# Fitting a minibinder to a bacterial acyl-CoA-binding protein

A phenylalanine sits at the start of a helix in bacterial acyl-CoA-binding protein, just past a loop carrying two more. This aromatic cluster is part of the site facing our 92-residue, four-helix minibinder.

Target sequence: MNELDSQFHQAADEARQLRQRPDNDTLLSLYALYKQALEGDVHDCQPTSFFDFIGTAKQEAWGRLKGMPQGEAMQRYVELVRQLLV

Starting binder: SEEAVAEAVANFEFLGVEKVKEVKKLAKYLDKVLRKTADRQLNRQFKAVVKEMKKVRKNKKLSPGEKLDKLGEIQENFMKQAPEMIAKIKSQ

Co-folded model of the target and the binder:
Amino acid sequence: MNELDSQFHQAADEARQLRQRPDNDTLLSLYALYKQALEGDVHDCQPTSFFDFIGTAKQEAWGRLKGMPQGEAMQRYVELVRQLLV
Amino acid sequence: SEEAVAEAVANFEFLGVEKVKEVKKLAKYLDKVLRKTADRQLNRQFKAVVKEMKKVRKNKKLSPGEKLDKLGEIQENFMKQAPEMIAKIKSQ
Repeated sequence: MNELDSQFHQAADEARQLRQRPDNDTLLSLYALYKQALEGDVHDCQPTSFFDFIGTAKQEAWGRLKGMPQGEAMQRYVELVRQLLV
Repeated sequence: SEEAVAEAVANFEFLGVEKVKEVKKLAKYLDKVLRKTADRQLNRQFKAVVKEMKKVRKNKKLSPGEKLDKLGEIQENFMKQAPEMIAKIKSQ
């Protein structure tokens, strides 16, 4: 049983209570930290269409976290969600 | 609405579900057009857009969110011409 893991999943549920859309960099940070926390380093090499600029941005944001331990990603995700709720 | 915002954030939706679906569908179509167009004027227009998007993608000084915004802008401007370009390609 991991207290941080519980806090991570609770924060993911709490994100459903956000009332204002964050800017795109913040939303990409949430995505990247979530993926890094769950799956580790970017590893999905599925081809992204050149014109799929949303998928491209997601992959780059996640890729910039390469090497970040999953536990650190969980902690940063929790902190970011909690900051957005205030 | 606030519920729509909360769901979009929870699912990491940047443009809403309907728009994401449209972007992905069009992206597949444009990718195919780049590979097959014989019209030299249309090919030059595609190559110019591709070159501009590549420049944004390669710019290490831009954050991922800034890249998203700039790439979206470039593609949206191209989309204003997309129906005309699609019609020209289909007629060839």

Each step mutates the working design, the best binder so far, and is compared with it. All structures and outcomes here are computed, not measured.

## Step 1: V9I and Q75I

Binder Val9, in helix 1, rests against target Leu18, Pro22 and Leu27, while Gln75, in helix 4, meets target Phe53. Our calculations indicate that these mutations disfavor complex formation, so both are dropped. Ile75 keeps its partner, but the binder shifts, moving Ile9 to target Tyr31 and Tyr34. A lost salt bridge to target Arg19 may contribute.

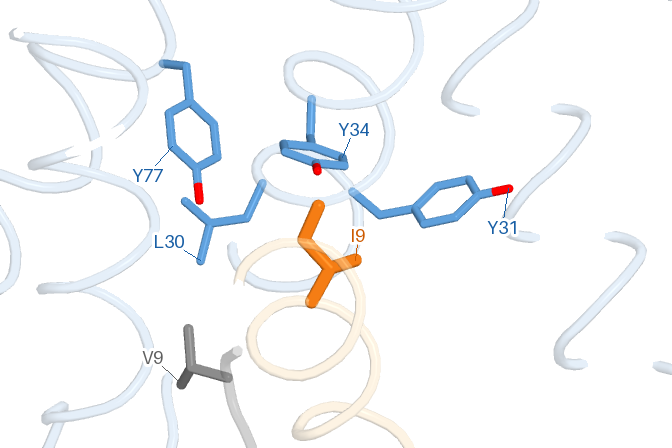
V9I with target Leu30, Tyr31, Tyr34 and Tyr77, the old binder overlaid on the new pose (old side chain gray, new orange, target blue). Dashes in these pictures mark polar contacts in a single prediction; a bond that most other predictions lack is treated as absent in the text.

## Step 2: F12D

Binder Phe12, in helix 1, lies against target Leu30, Tyr31 and Tyr34. Due to F12D, the predicted interaction is reinforced, and the mutation stays. Asp12 forms a salt bridge with target Lys58, and the repositioned helix gains hydrogen bonds to target His9 and Tyr77. Charge pairing apparently suits this position better than aromatic packing.

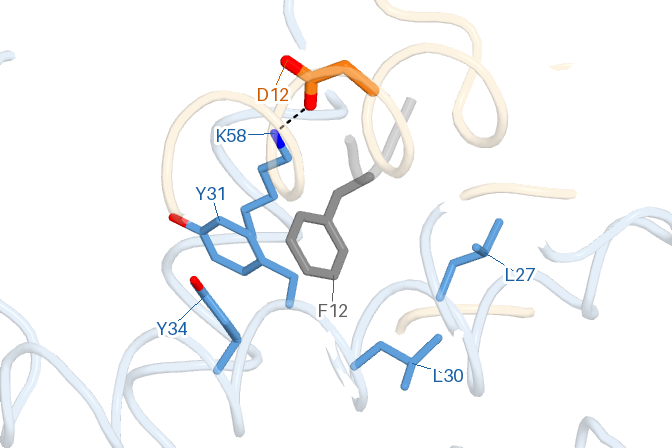
F12D with target Leu30, Tyr31, Tyr34 and Lys58.

## Step 3: A6E, F14V, F46N and L71Y

In binder helix 1, Ala6 touches target Arg16, and Phe14 the region around target Arg21. Binder Phe46 (helix 3) and Leu71 (helix 4) meet target Phe51 and Phe53, respectively. As a result of these mutations, predicted affinity decreases sharply, and none is kept. No reliable bound structure emerges, so contacts cannot identify the cause.

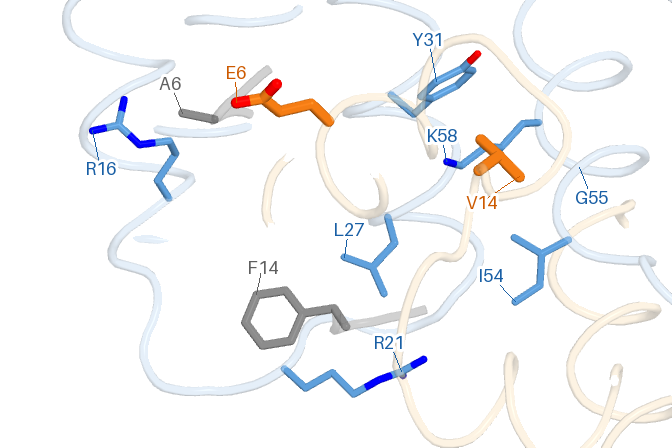
F14V and A6E, overlaid on the earlier pose, with target Arg16, Arg21, Leu27 and Ile54.

## Step 4: A4V

Binder Ala4, early in helix 1, touches target Tyr34. Our calculations indicate that A4V is roughly neutral toward complex formation, so alanine remains. Valine also reaches target Leu38, but that extra hydrophobic contact seems to add little.

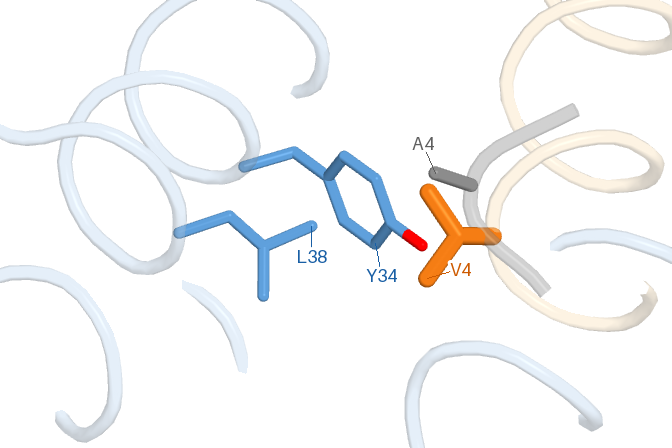
A4V with target Tyr34 and Leu38.

## Step 5: V23S

In the working design, helix 2's Val23 has no consistent target contact. Due to V23S, the modelled interaction is undermined, and valine stays. Serine only grazes target Phe53 and Ile54, while the binder shifts and loses its hydrogen bond to target His9. Valine may support the binder's own helix packing.

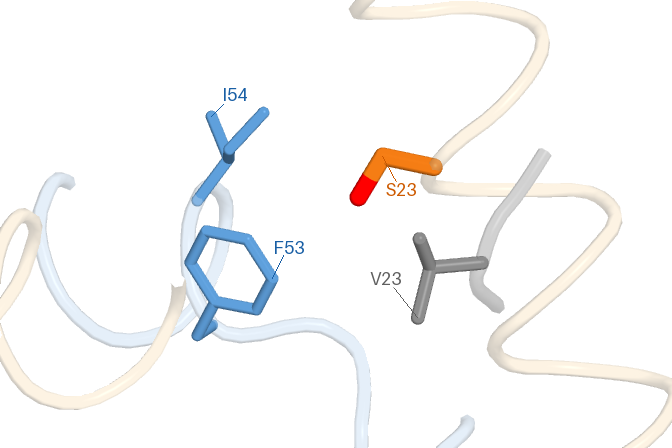
V23S with target Phe53 and Ile54, the old binder overlaid on the new pose.

## Step 6: L15H and V50Y

Binder Leu15, in helix 1, contacts target Leu27 and Ile54, while Val50, in helix 3, contacts target Phe50 and Phe51. With these mutations, expected affinity decreases, and both are discarded. Binder Tyr50 keeps the same partners, but His15 moves to the target stretch from Arg21 to Asn24. Hydrogen bonds to target His9 and Tyr77 disappear, perhaps because the more polar histidine draws helix 1 out of place.

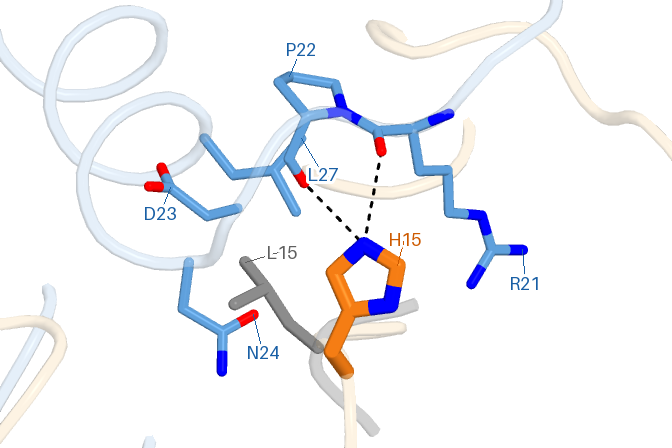
L15H with target Arg21 through Asn24 and Leu27, the old binder overlaid on the new pose.

## Step 7: E7I, M53F, E66L and L71I

Binder Glu7, in helix 1, touches target Tyr34 and hydrogen-bonds to target Tyr77. Binder Met53, in helix 3, meets target Phe50, Phe51 and Phe53. In binder helix 4, Glu66 brushes target Asp25 and Leu71 touches target Phe53.

Our calculations indicate that this set favors complex formation, and all four join the working design. Ile7 lies against target Ala12, Arg16 and Tyr34, while the others keep their partners. Broader hydrophobic contact at binder position 7 and ring-to-ring packing at 53 are plausible reasons, though neither is tested alone.

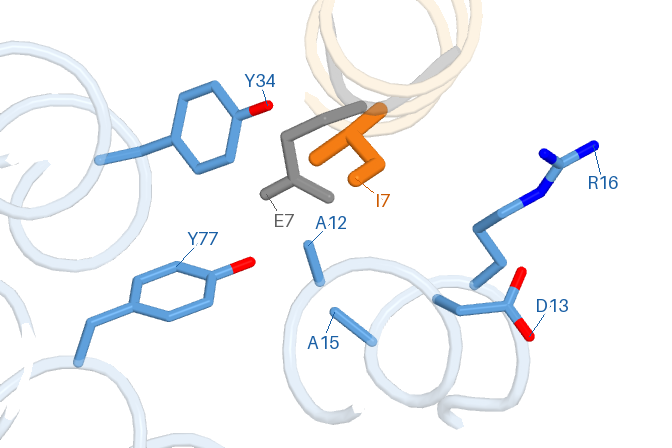
E7I with target Ala12, Arg16, Tyr34 and Tyr77.

## Step 8: A8W and D12E

In binder helix 1, Ala8 has no regular partner, and Asp12 pairs with target Lys58. Due to these mutations, the predicted interaction is badly undermined, so neither stays. Trp8 reaches target Leu18, and Glu12 rests on target Ile54 without the salt bridge. The lost charge pair, tryptophan's bulk or both could be responsible.

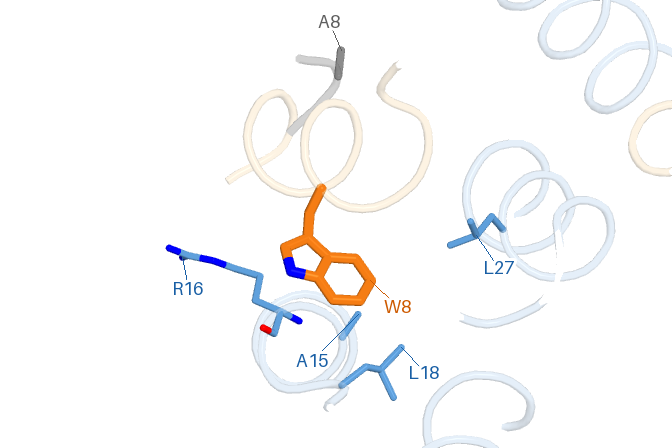
A8W with target Ala15, Arg16, Leu18 and Leu27, the old binder overlaid on the new pose.

## Step 9: K24D

Binder Lys24, in helix 2, lies along target Phe51. As a result of K24D, computed affinity falls steeply, and lysine is retained. Asp24 still touches that ring and hydrogen-bonds to target Ser49, but binder Val20 and Gln75 lose target Phe53. Repulsion may be involved, since target Asp52 pairs with this lysine in the starting model.

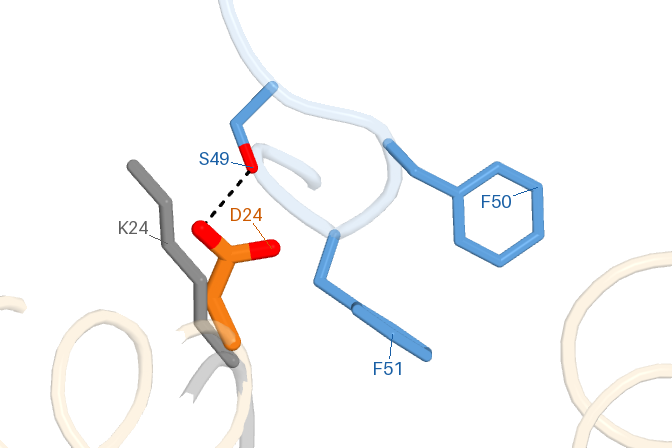
K24D with target Ser49, Phe50 and Phe51.

## Step 10: V20L and R57A

Binder Val20, in helix 2, sits against target Phe53 and Ile54. Binder Arg57, in helix 3, hydrogen-bonds to the target's Thr56 and Phe50 backbone. Our calculations indicate that the pair strongly disfavors complex formation, and it is dropped. Leu20 keeps its partners, but Ala57 loses those bonds and the binder shifts. The missing bonds or leucine's extra size could explain this.

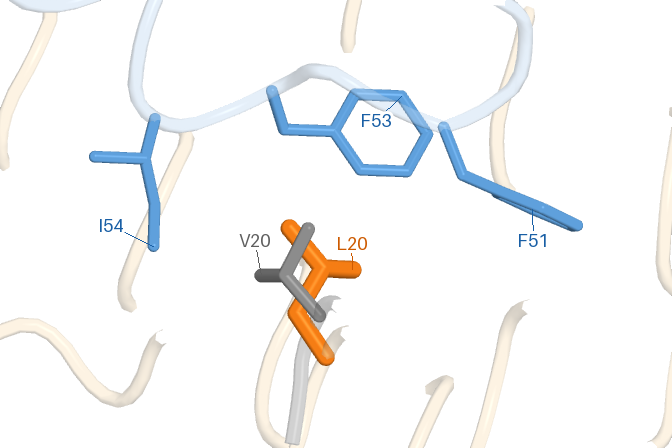
V20L with target Phe51, Phe53 and Ile54.

## Step 11: A8E and F14Q

Binder Ala8 still lacks a partner, while Phe14 contacts target Arg21, Pro22 and Leu27. Due to these helix 1 mutations, the modelled interaction is reinforced, and both carry forward. Glu8 touches target Tyr31 and joins binder Asp12 in pairing with target Lys58. Gln14 retains target Leu27 and a backbone hydrogen bond to target Arg21. The added salt bridge probably helps, though glutamine may too.

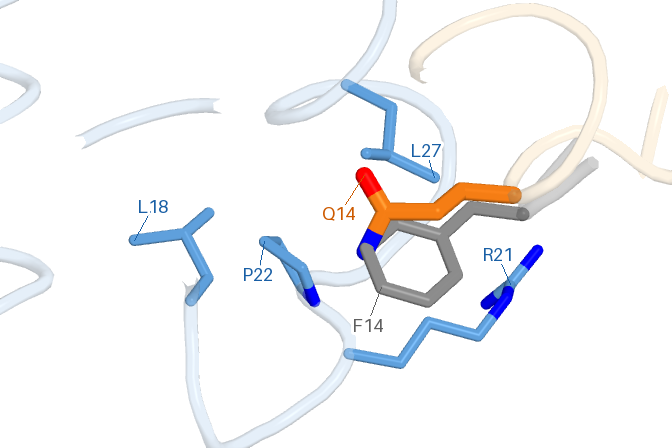
F14Q with target Leu18, Arg21, Pro22 and Leu27.

## Step 12: E3K, D12P, V20I and Q75D

In binder helix 1, Glu3 hydrogen-bonds to target His9 and Tyr34, and Asp12 pairs with target Lys58. Binder Val20 and Gln75 both touch target Phe53. As a result of these mutations, predicted affinity decreases greatly, and all are rejected. Lys3 and Asp75 have no stable partners, Pro12 loses the salt bridge, and Ile20 keeps only target Ile54. Proline may also distort helix 1, where Ile7 loses its contacts.

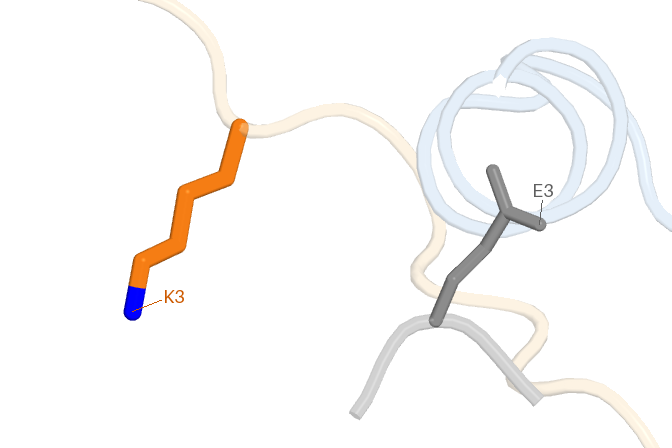
E3K, the old binder overlaid on the new pose, with no target residue close enough to draw.

## Step 13: E8M and D69G

Binder Glu8 pairs with target Lys58, and Asp69, in helix 4, hydrogen-bonds to target Asn24. Our calculations indicate that these mutations disfavor complex formation, so the working design stands. Met8 merely skims target Lys35 and Lys58, and Gly69 skims target Asn24. Losing either polar interaction could account for the decline.

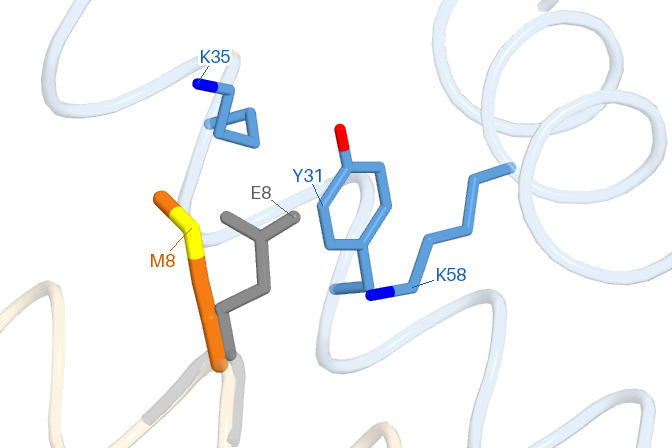
E8M with target Tyr31, Lys35 and Lys58.

## Step 14: E3T, A4K, A6R and F53W

Binder Glu3 contacts target His9, Ala12 and Tyr34, Ala4 touches target Tyr34, and Ala6 touches target Arg16. The binder's Phe53 faces the aromatic cluster. Due to these mutations, the computed interaction is undermined, and none is adopted.

Trp53 keeps its partners, but Thr3 disengages and Arg6 hardly reaches target Arg16. Lys4 pairs with target Glu39 while sitting near target Lys35. Lost hydrogen bonds and like-charge repulsion may outweigh the gains.

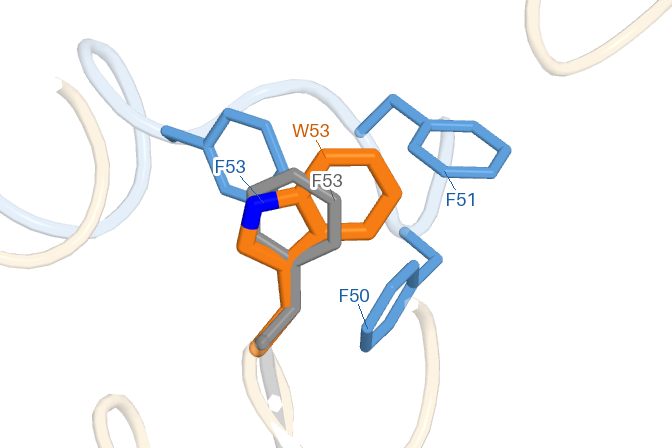
F53W with target Phe50, Phe51 and Phe53.

## Step 15: P64E and L66M

In binder helix 4, Pro64 nestles against target Ala57, Glu60, Ala61 and Arg64, while Leu66 brushes target Asp25. With these mutations, expected affinity drops sharply, and both are set aside. Met66 remains peripheral, and Glu64 keeps only target Glu60, another acid. Losing proline's compact fit seems the likelier cause.

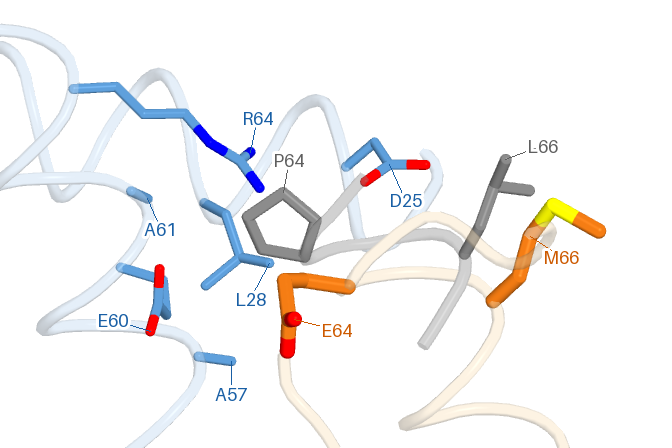
P64E and L66M with target Asp25, Ala57, Glu60, Ala61 and Arg64.

## Step 16: V20I and F53V

Binder Val20 touches target Phe53 and Ile54, and binder Phe53 spans the aromatic cluster. Our calculations indicate that these mutations strongly disfavor complex formation, so neither is kept. The variant cannot be placed reliably, leaving no contacts to interpret. Valine may be too small for the cluster, but V20I could also contribute.

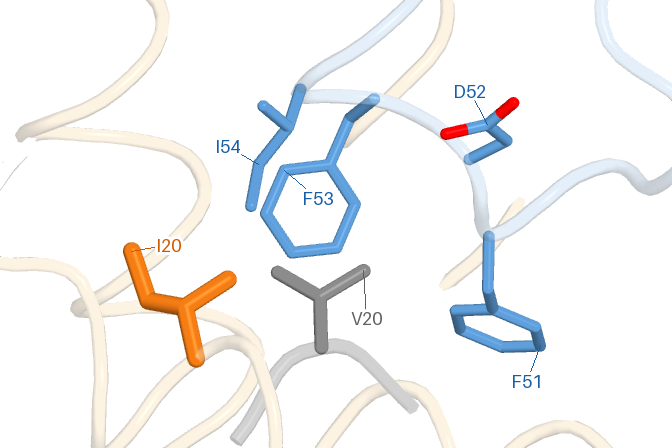
V20I with target Phe51, Asp52, Phe53 and Ile54.

## What this target wants from a binder

The best design comes from step 11 and carries E7I, A8E, F12D, F14Q, M53F, E66L and L71I. It is predicted to bind far better than the start, with a confidently modelled interface.

Final binder: SEEAVAIEVANDEQLGVEKVKEVKKLAKYLDKVLRKTADRQLNRQFKAVVKEFKKVRKNKKLSPGLKLDKIGEIQENFMKQAPEMIAKIKSQ

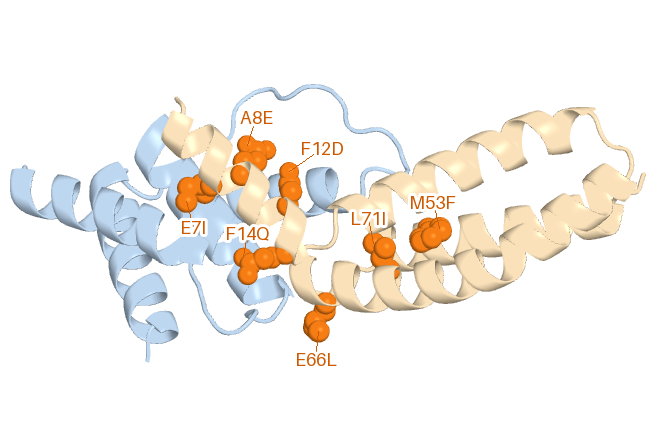
The final complex, target pale blue and binder pale orange, with side chains that differ from the start as orange spheres.

Along binder helix 1, the predictions favor acids facing target Lys58: Asp12, which helps on its own, and Glu8, which arrives alongside Gln14. Binder Glu3 supplies hydrogen bonds, while Ile7 and Leu15 provide hydrophobic packing.

Around the target's aromatic cluster, they favor hydrophobic binder residues (Val20, Val50, Phe53 and Ile71), bordered by long, positive Lys24 and Arg57. In binder helix 4, they favor compact Pro64 and a hydrogen-bonding Asp69. Most of these preferences are inferred from grouped mutations.

The clearest things to avoid, each tested alone, are aspartate at binder position 24 and serine at 23. More tentatively, the predictions discourage enlarging binder Val20, shrinking binder Phe53 or Arg57, replacing Pro64, and giving up either salt bridge to target Lys58.